Designing an antibody Fv against the TMED5 GOLD domain

A surface rich in carboxylates is difficult to bind, because each charged group that is covered gives up water and needs a polar partner in exchange. This site on the GOLD domain of mouse transmembrane emp24 domain-containing protein 5 (TMED5) poses that problem, mixing acidic side chains with hydrophobic ones across strands and loops. All structures and binding outcomes described here are computed rather than measured.

Target sequence: KECFYQPMPLKASLEIEYQVLDGGELDIDFHLTSPEGRTLVFEQRKSDGVHTIETEDGDYMFCFDNTFSTISEKVIFFELIL

Starting design: VH: QVQLVQSGAEVKKPGASVKVSCKASGYTSRLQLDHWVRQAPGQGLEWMGRIHVVANYTKYAPRLQDRVTMTRDTSTSTVYMELSSLRSEDTAVYYCARQQAESSRPGIYLYYWGQGTTVTVSS VL: DVVMTQSPLSLPVTLGQPASISCKSSQSLVRSNGETRLNWFQQRPGQSPRRLIYKASNRDSGVPDRFSGSGSGTDFTLKISRVEAEDVGVYYCMQDLTSVYTFGQGTRLEIK

A model of the two together, with the target as the first chain:
């Protein structure tokens, strides 16, 4: 499980794109959490995703979670577009 | 509308290499995967591998991984497949194909194939 | 590698009659989220392949509704309810569950 933080200002745009490139069944769990700890996106066992959020002030957390899989390594491409 | 246009036919001798190009026109996604599939005369389809153009990440079929290399040139929207140490069994039509992200909508126009490139390996 | 086995390999059919093509995989194609990762492709004579069906039963846009896919687990079927002359070609199943994609050997559909 790998988590990343992106600080954002009020009323900005955060776009997160991700795609599984290799490993297991080409799937990953993804979640995005607001600065207040609220889950904004929760996707299980997906191969890719594109999400755009209008932000509040604070740190956004996004995580890629492979703990459901017996295959320990997955290769993930992701990109933040601010 | 995405179109994939491949380079022309090639005739090669055993032991040589061939490099086939596939140029895309139209809009491209940063989450796209380009695949190569070949078809020997009278035979079925064989998946050779894929490349993620933005990440420059490749995955090859295990039986070909020692001989195949996939690359890209982002400035010309072109992907390449190079197959080395050619044998007569490599005589085939080579196709490129584009897989867009499943999250893209609608999916009906998101998967495109090139016209194919005939590679003939003969002595 | 996941082995995909098609039957029959040759399928002569009378115009207007139904056709049915079987594909079996060496392992379940059901992803842990419940999605079935099985595709059907059509290759008309002299043409590039094109996808007909994804996720076992979903038709791509522009595919006539006479084509249908069914099945789950390891056993899959492509059906054509009424064969037309333009349906002549070779049909392939393909799995995209694992990182190494594999095709069935193909079923040649011919008008008899």
């Amino acid at each position: 499980k790998e988590c990343f933080y992106q600080p954002m200002p009020l009323k900005a745009s955060l776009e997160i794109e991700y795609q599984v490139l290799d490993g297991g069944e080409l799937d990953i769990d993804f979640h995005l959490t607001s600065p207040e700890g609220r889950t904004l996106v929760f996707e299980q066992r997906k191969s890719d995703g594109v999400h755009t959020i209008e932000t509040e002030d604070g740190d956004y957390m996004f995580c890629f979670d492979n703990t459901f899989s017996t295959i320990s390594e997955k290769v993930i491409f992701f990109e933040l577009i601010l | 509308q995405v179109q994939l246009v491949q380079s022309g036919a090639e005739v090669k001798k055993p032991g040589a290499s061939v490099k086939v190009s596939c140029k895309a026109s139209g809009y491209t996604s940063r989450l796209q995967l380009d695949h190569w599939v070949r078809q020997a005369p009278g035979q079925g389809l064989e998946w050779m591998g894929r490349i993620h153009v933005v990440a420059n990440y490749t995955k090859y079929a295990p039986r070909l991984q020692d001989r195949v290399t996939m690359t890209r040139d982002t400035s010309t929207s072109t992907v390449y497949m190079e197959l080395s140490s050619l044998r007569s069994e490599d005589t085939a039509v080579y196709y490129c194909a584009r897989q867009q992200a499943e999250s893209s909508r609608p999916g009906i126009y998101l998967y495109y194939w090139g016209q194919g490139t005939t590679v003939t390996v003969s002595s | 590698d996941v082995v995909m086995t098609q039957s029959p390999l040759s399928l002569p059919v009378t115009l207007g009659q139904p056709a049915s093509i079987s594909c079996k995989s060496s392992q379940s194609l059901v992803r842990s989220n419940g999605e079935t990762r099985l595709n059907w492709f059509q290759q008309r004579p002299g043409q590039s392949p094109r996808r007909l069906i994804y996720k076992a039963s979903n038709r791509d846009s522009g595919v006539p509704d006479r084509f249908s896919g069914s099945g789950s687990g390891t056993d899959f079927t492509l059906k054509i309810s009424r064969v037309e002359a333009e349906d002549v070609g070779v049909y392939y199943c393909m799995q995209d569950l694992t990182s190494v994609y594999t095709f069935g050997q193909g079923t040649r559909l011919e008008i008899k």

Binder residues are labelled VH or VL, and numbering is sequential along each chain. Each trial modifies the working design, meaning the best one so far.

1. VH V54I lengthens a CDR-H2 side chain that rests against target F77. Compared with the starting design, the variant has a slight predicted advantage and becomes the working design. Isoleucine keeps the same partner, and its extra carbon may cover the aromatic ring a little more fully.

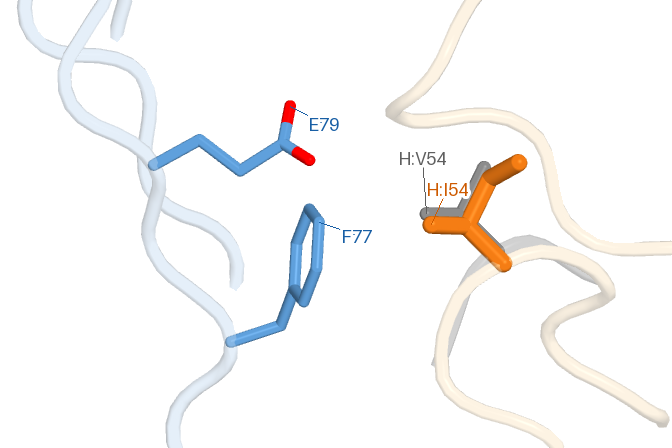
VH V54I near target F77 and E79, with the old side chain in gray, the new one in orange and target residues in blue. Here and below, any dashes link polar atoms that lie close in one sampled model; some don't hold up in repeat predictions, and the text doesn't count them.

2. VH I54V, A101G and S103G are combined with VL S99A. VH I54 touches target F77, VH A101 touches target D48, VH S103 hydrogen-bonds to target D48 and G49, and VL S99 to target D22. The predicted binding is essentially unchanged, and the working design stays. VH G103 retains only a backbone bond to target D48, and VL A99 loses its bond. A new bond from VH S104 to the target V50 backbone may compensate.

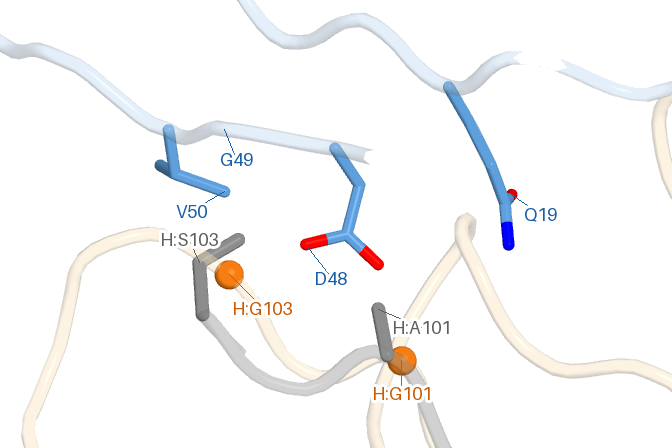
VH S103G and A101G beside target D48, G49 and V50.

3. This trial joins VH Y57H, K59N and S103M with VL N33I. Target D22 has a hydrogen bond from VH Y57 and a salt bridge with VH K59, while VH S103 bonds to target D48 and G49, and VL N33 to the target R45 backbone. Per the model, the set impairs recognition, and it is dropped. Those interactions give way to one hydrogen bond from VH N59 to target D22, and VH L31 loses packing. The polar losses are a plausible cause, though no substitution is isolated.

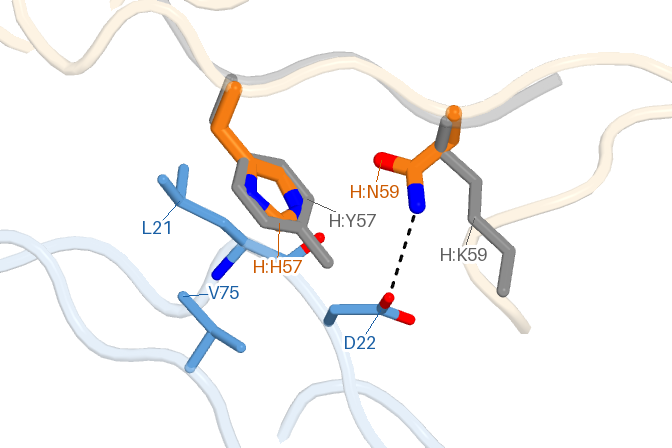
VH Y57H and K59N beside target L21, D22 and V75.

4. VL S99F replaces the CDR-L3 serine that hydrogen-bonds to target D22. The computed outcome is negative for binding, so serine stays. Phenylalanine finds no stable partner, and contacts shift in other loops. Since alanine was tolerated within trial 2, bulk seems a likelier cause than the missing hydroxyl.

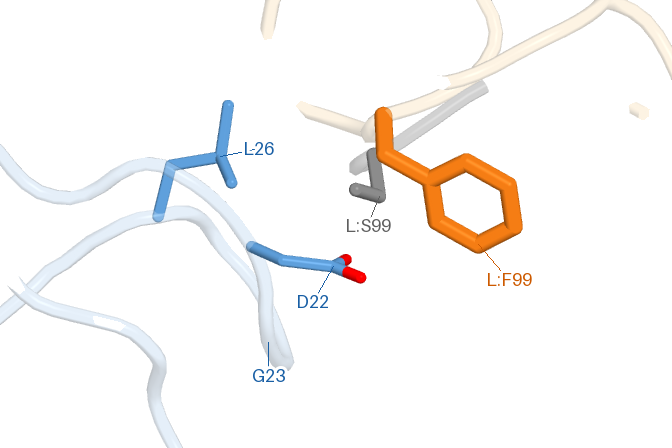
VL S99F near target D22, G23 and L26.

5. VH P106T and L110G accompany VL R31S and A56V. Only VL R31 has steady contacts, bonding to target S47 and the E25 backbone and lying against target D27. In the prediction, this mutant looks like a small step backward and is set aside. VL S31 merely grazes target E25, and the other new residues make no lasting contact. Losing the arginine's reach may be responsible, although indirect effects of the others cannot be excluded.

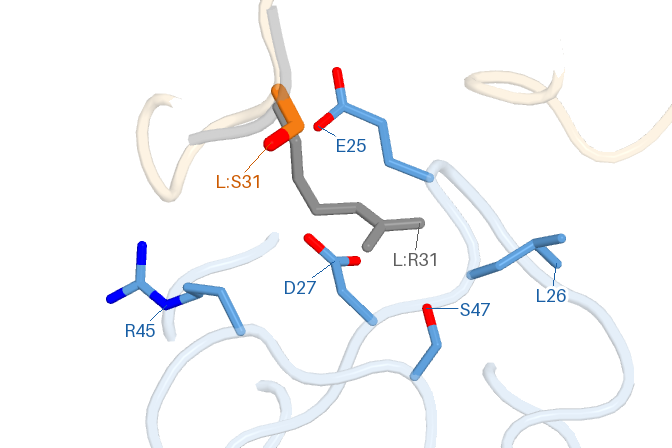
VL R31S near target E25, D27 and S47.

6. VL R31S is now made alone, replacing the CDR-L1 arginine that engages target E25, D27 and S47. The predicted advantage goes to the working design, which is kept. Serine again only brushes target E25, and new contacts elsewhere, including a bond from VH Y109 to target S47, do not make up the difference. A long, cationic hydrogen-bond donor appears well suited to this acidic loop.

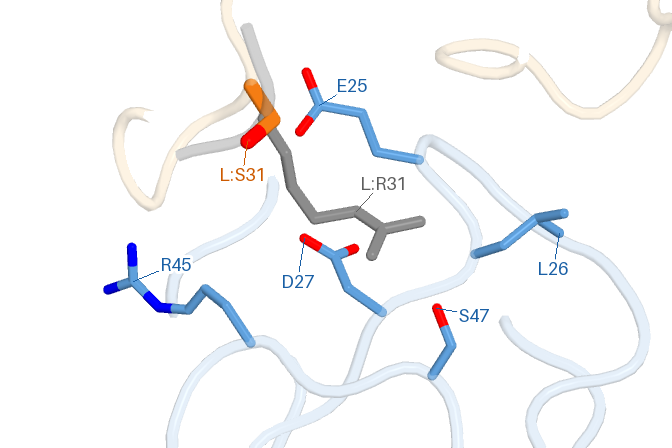
VL R31S with target E25, L26, D27, R45 and S47.

7. VH A101P, S103R, P106N and G107E all fall in CDR-H3. VH A101 rests on target D48 and VH S103 bonds to target D48 and G49, while the other two lack steady partners. The modelled result is a loss, and none is retained. VH R103 forms a salt bridge with target E43 but approaches the like charge of target K46, and VH H52 loses its bond to target Q19. Repulsion or an altered loop shape could outweigh the new ion pair.

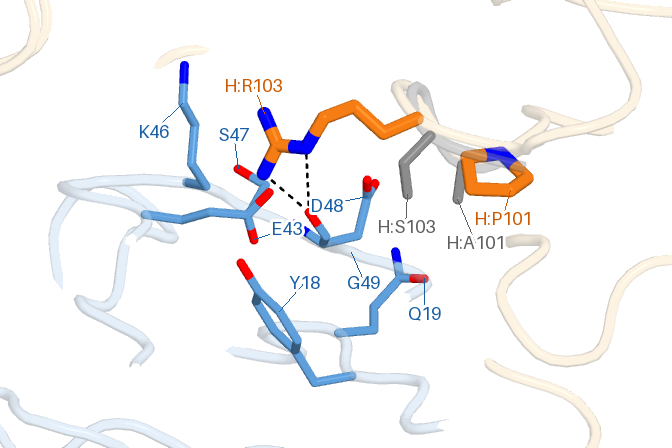
VH S103R and A101P among target Q19, E43, K46 and D48.

8. VL S99W puts tryptophan in place of the serine bonded to target D22. According to the model, it impairs recognition, and the working design stands. The indole only skims target D22 and L26. As with phenylalanine, a large ring sacrifices the hydrogen bond without gaining real packing, which suggests there is no pocket to receive it.

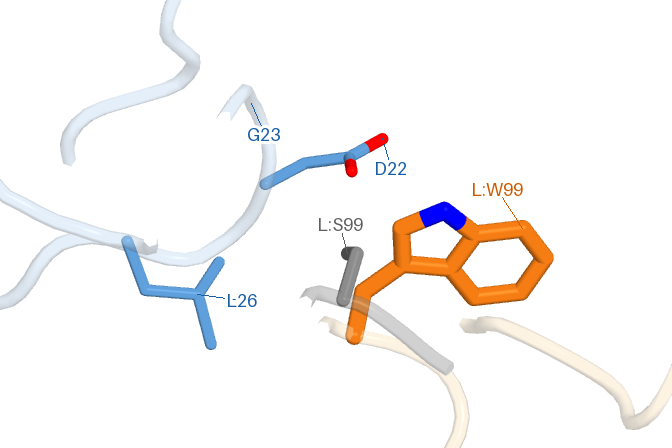
VL S99W near target D22, G23 and L26.

9. VH L33F changes a CDR-H1 leucine that scarcely reaches target Q19. The computed outcome is positive for binding, and the variant becomes the working design. Phenylalanine lies against both target Q19 and L21, and VH S103 gains a bond to the target D48 backbone. The ring probably fills space over the strand that leucine left open.

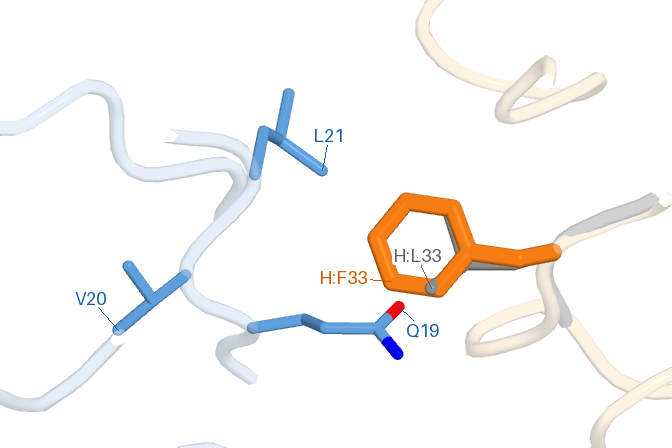
VH L33F beside target Q19, V20 and L21.

10. VH V53P and G107E are paired with VL T98G and S99A. Neither VH residue has a steady contact; VL T98 grazes target G24 and L26, and VL S99 bonds to target D22 and touches L26. As modelled, the mutant looks like a large step backward and is discarded. VH E107 now contacts target S47 and D48, bringing two carboxylates together, while VH L31 and F33 lose their packing against target Q19. Charge repulsion is a reasonable suspect among the four changes.

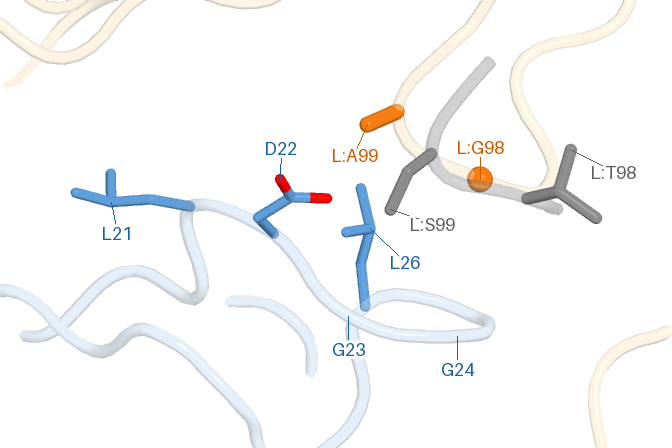
VL S99A and T98G near target D22, G24 and L26.

11. VH K59Y replaces the lysine that forms a salt bridge with target D22. The predicted advantage probably lies with the working design, so lysine remains. Tyrosine still touches the aspartate but cannot balance its charge, which may account for the apparent loss. VH R50 also loses its bond to the target L21 backbone.

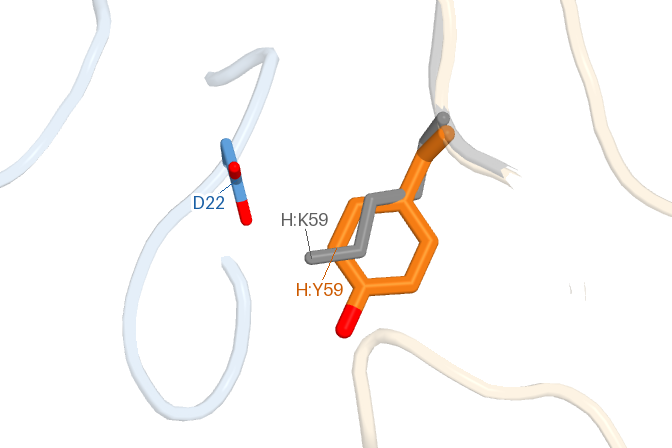
VH K59Y beside target D22.

12. VL T98S removes a methyl group from a residue in light contact with target G24 and L26. The binding prediction is no appreciable change, and the substitution is not adopted. Serine makes the same marginal contacts, suggesting that the methyl contributes little.

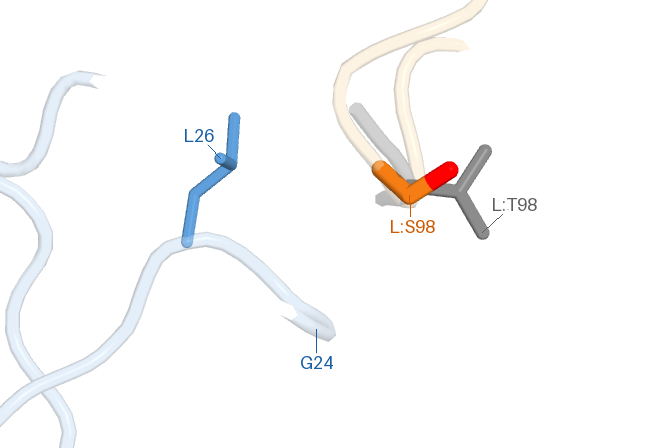
VL T98S near target G24 and L26.

13. VH Q32H and A101P come with VL S99A and Y101Q. VH Q32 grazes target Q19, VH A101 rests on target D48, VL S99 bonds to target D22, and both VL residues touch target L26, the tyrosine only lightly. Per the model, recognition is left about as it was, and the working design stays. VL A99 sits against target D22 without a hydrogen bond, and the other new residues make faint contact or none. These positions seem fairly tolerant, at least in combination.

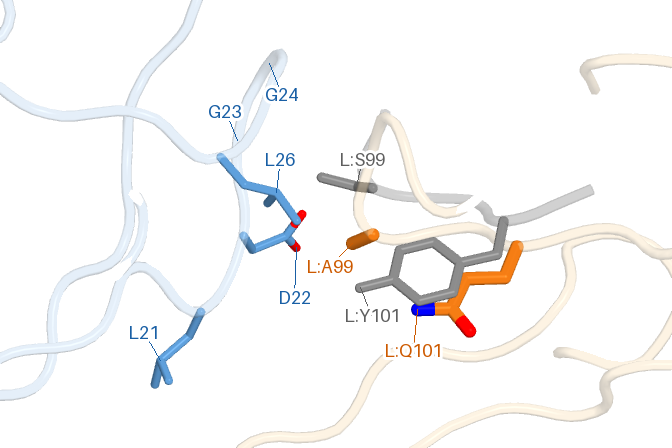
VL S99A and Y101Q near target L21, D22 and L26.

14. VH F33D and A101P are combined with VL R31S and Y101Q. VH F33 covers target Q19 and L21, VH A101 meets target D48, VL R31 engages target E25, D27 and S47, and VL Y101 brushes target L26. The computed outcome is negative, and the set is rejected. VH D33 hydrogen-bonds to target Q19 but gives up the ring's packing, and VL S31 loses the arginine's bonds. These two are the likely causes, since the other two substitutions were tolerated in trial 13.

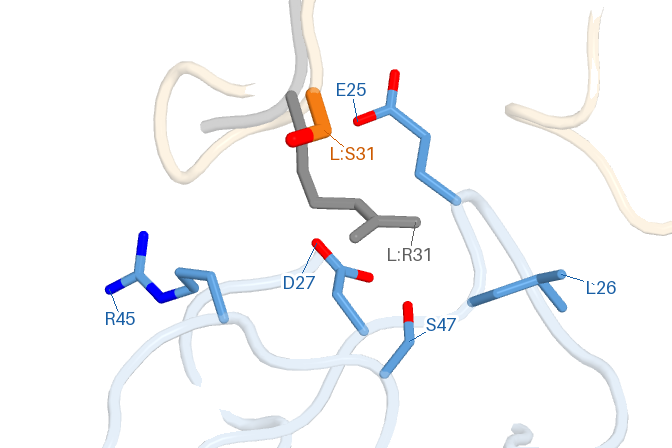
VL R31S beside target E25, D27, R45 and S47.

15. VH K59R exchanges the lysine paired with target D22 for another cation. The predicted comparison is a tie, and lysine is kept. Arginine preserves the salt bridge and packing, and VH R50 gains its own bridge to target D22 without evident benefit. Together with trial 11, this suggests that positive charge matters more than which residue supplies it.

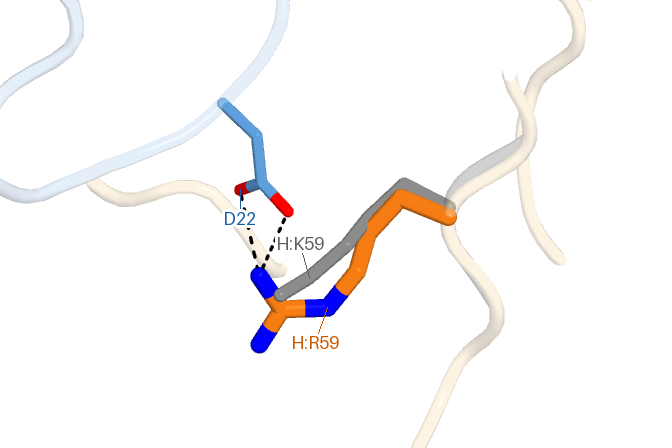
VH K59R beside target D22.

16. VH V53P and Y111F join VL T98G and S99A. The two VH residues have no steady target partner, VL T98 skims target G24 and L26, and VL S99 bonds to target D22 and touches L26. The predicted result is a slight gain, and all four enter the working design. None makes a firm contact, although VL R31 and S32 gain contacts with target E25, so the benefit has no clear structural explanation. Trial 10 differs only in carrying VH G107E instead of Y111F, which points to the glutamate as its likely liability.

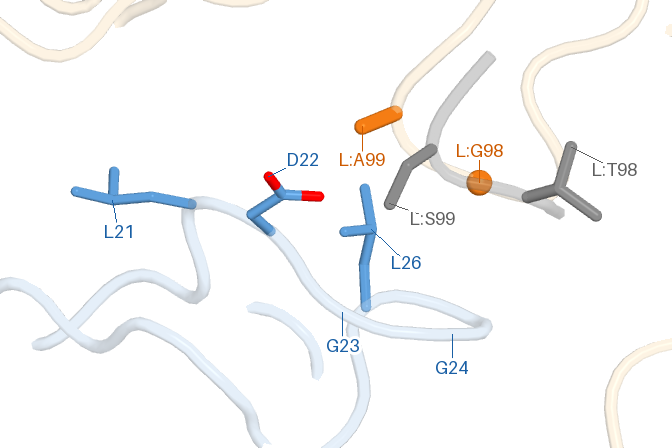
VL S99A and T98G with target L21, D22, G24 and L26.

17. VH H52W, A55I and E102T accompany VL S32K. VH H52 bonds to target Q19 and lies against target L21 and F77, VH A55 touches target F77, VH E102 grazes target D48, and the VL S32 backbone bonds to target E25. In the model, the set severely impairs recognition and is not kept. VL K32 adds a salt bridge to target E25, but VH W52 lacks the bond to target Q19, and VH L31 loses target E17, Y18 and F77. The larger CDR-H2 residues may displace CDR-H1, though the individual effects are unresolved.

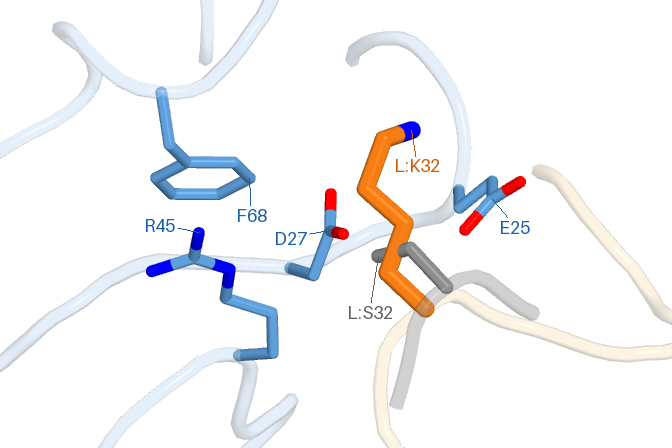
VL S32K near target E25, D27, R45 and F68.

The best design overall is that of trial 16, carrying VH L33F, V53P, V54I and Y111F with VL T98G and S99A. It is predicted to bind far better than the starting design, and its interface is modelled with confidence.

Final design: VH: QVQLVQSGAEVKKPGASVKVSCKASGYTSRLQFDHWVRQAPGQGLEWMGRIHPIANYTKYAPRLQDRVTMTRDTSTSTVYMELSSLRSEDTAVYYCARQQAESSRPGIYLFYWGQGTTVTVSS VL: DVVMTQSPLSLPVTLGQPASISCKSSQSLVRSNGETRLNWFQQRPGQSPRRLIYKASNRDSGVPDRFSGSGSGTDFTLKISRVEAEDVGVYYCMQDLGAVYTFGQGTRLEIK

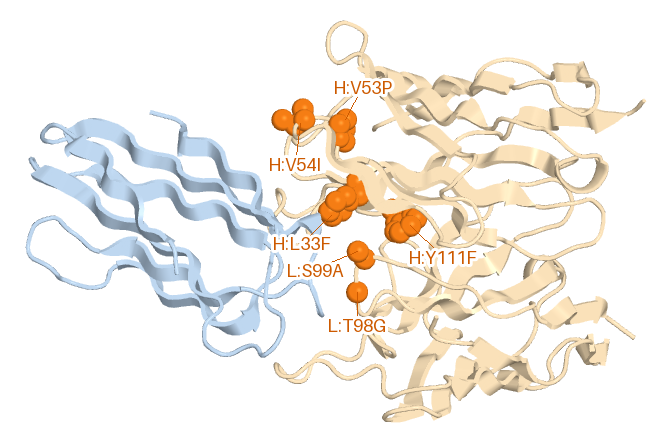
The final complex, with the target in pale blue, the binder in pale orange and side chains that differ from the start as orange spheres.

The predictions favor a binder that covers the strand surface around target Q19, L21 and F77 with well-fitted hydrophobic and aromatic side chains. VH L31, F33, H52, I54, A55 and Y57 provide this cover, with the histidine also hydrogen-bonding to target Q19. Phenylalanine at VH 33 is the clearest single predicted improvement, and isoleucine at VH 54 adds a little.

Around that patch, the predictions favor cations and hydrogen-bond donors: arginine at VL 31 for target E25 and S47, and probably lysine or arginine at VH 59 for target D22. VH R30 pairs with target E79 and VL N33 bonds to the target R45 backbone, though neither is tested alone. Small residues appear to suit VH 103, beside target D48, and VL 99, beside target D22.

The predictions argue against large rings at VL 99 and against shortening VL R31 to serine. Less directly, since the evidence comes from combined substitutions, they also disfavor acidic residues at VH 33 and 107, long side chains at VH 103, and added bulk at VH 52 and 55.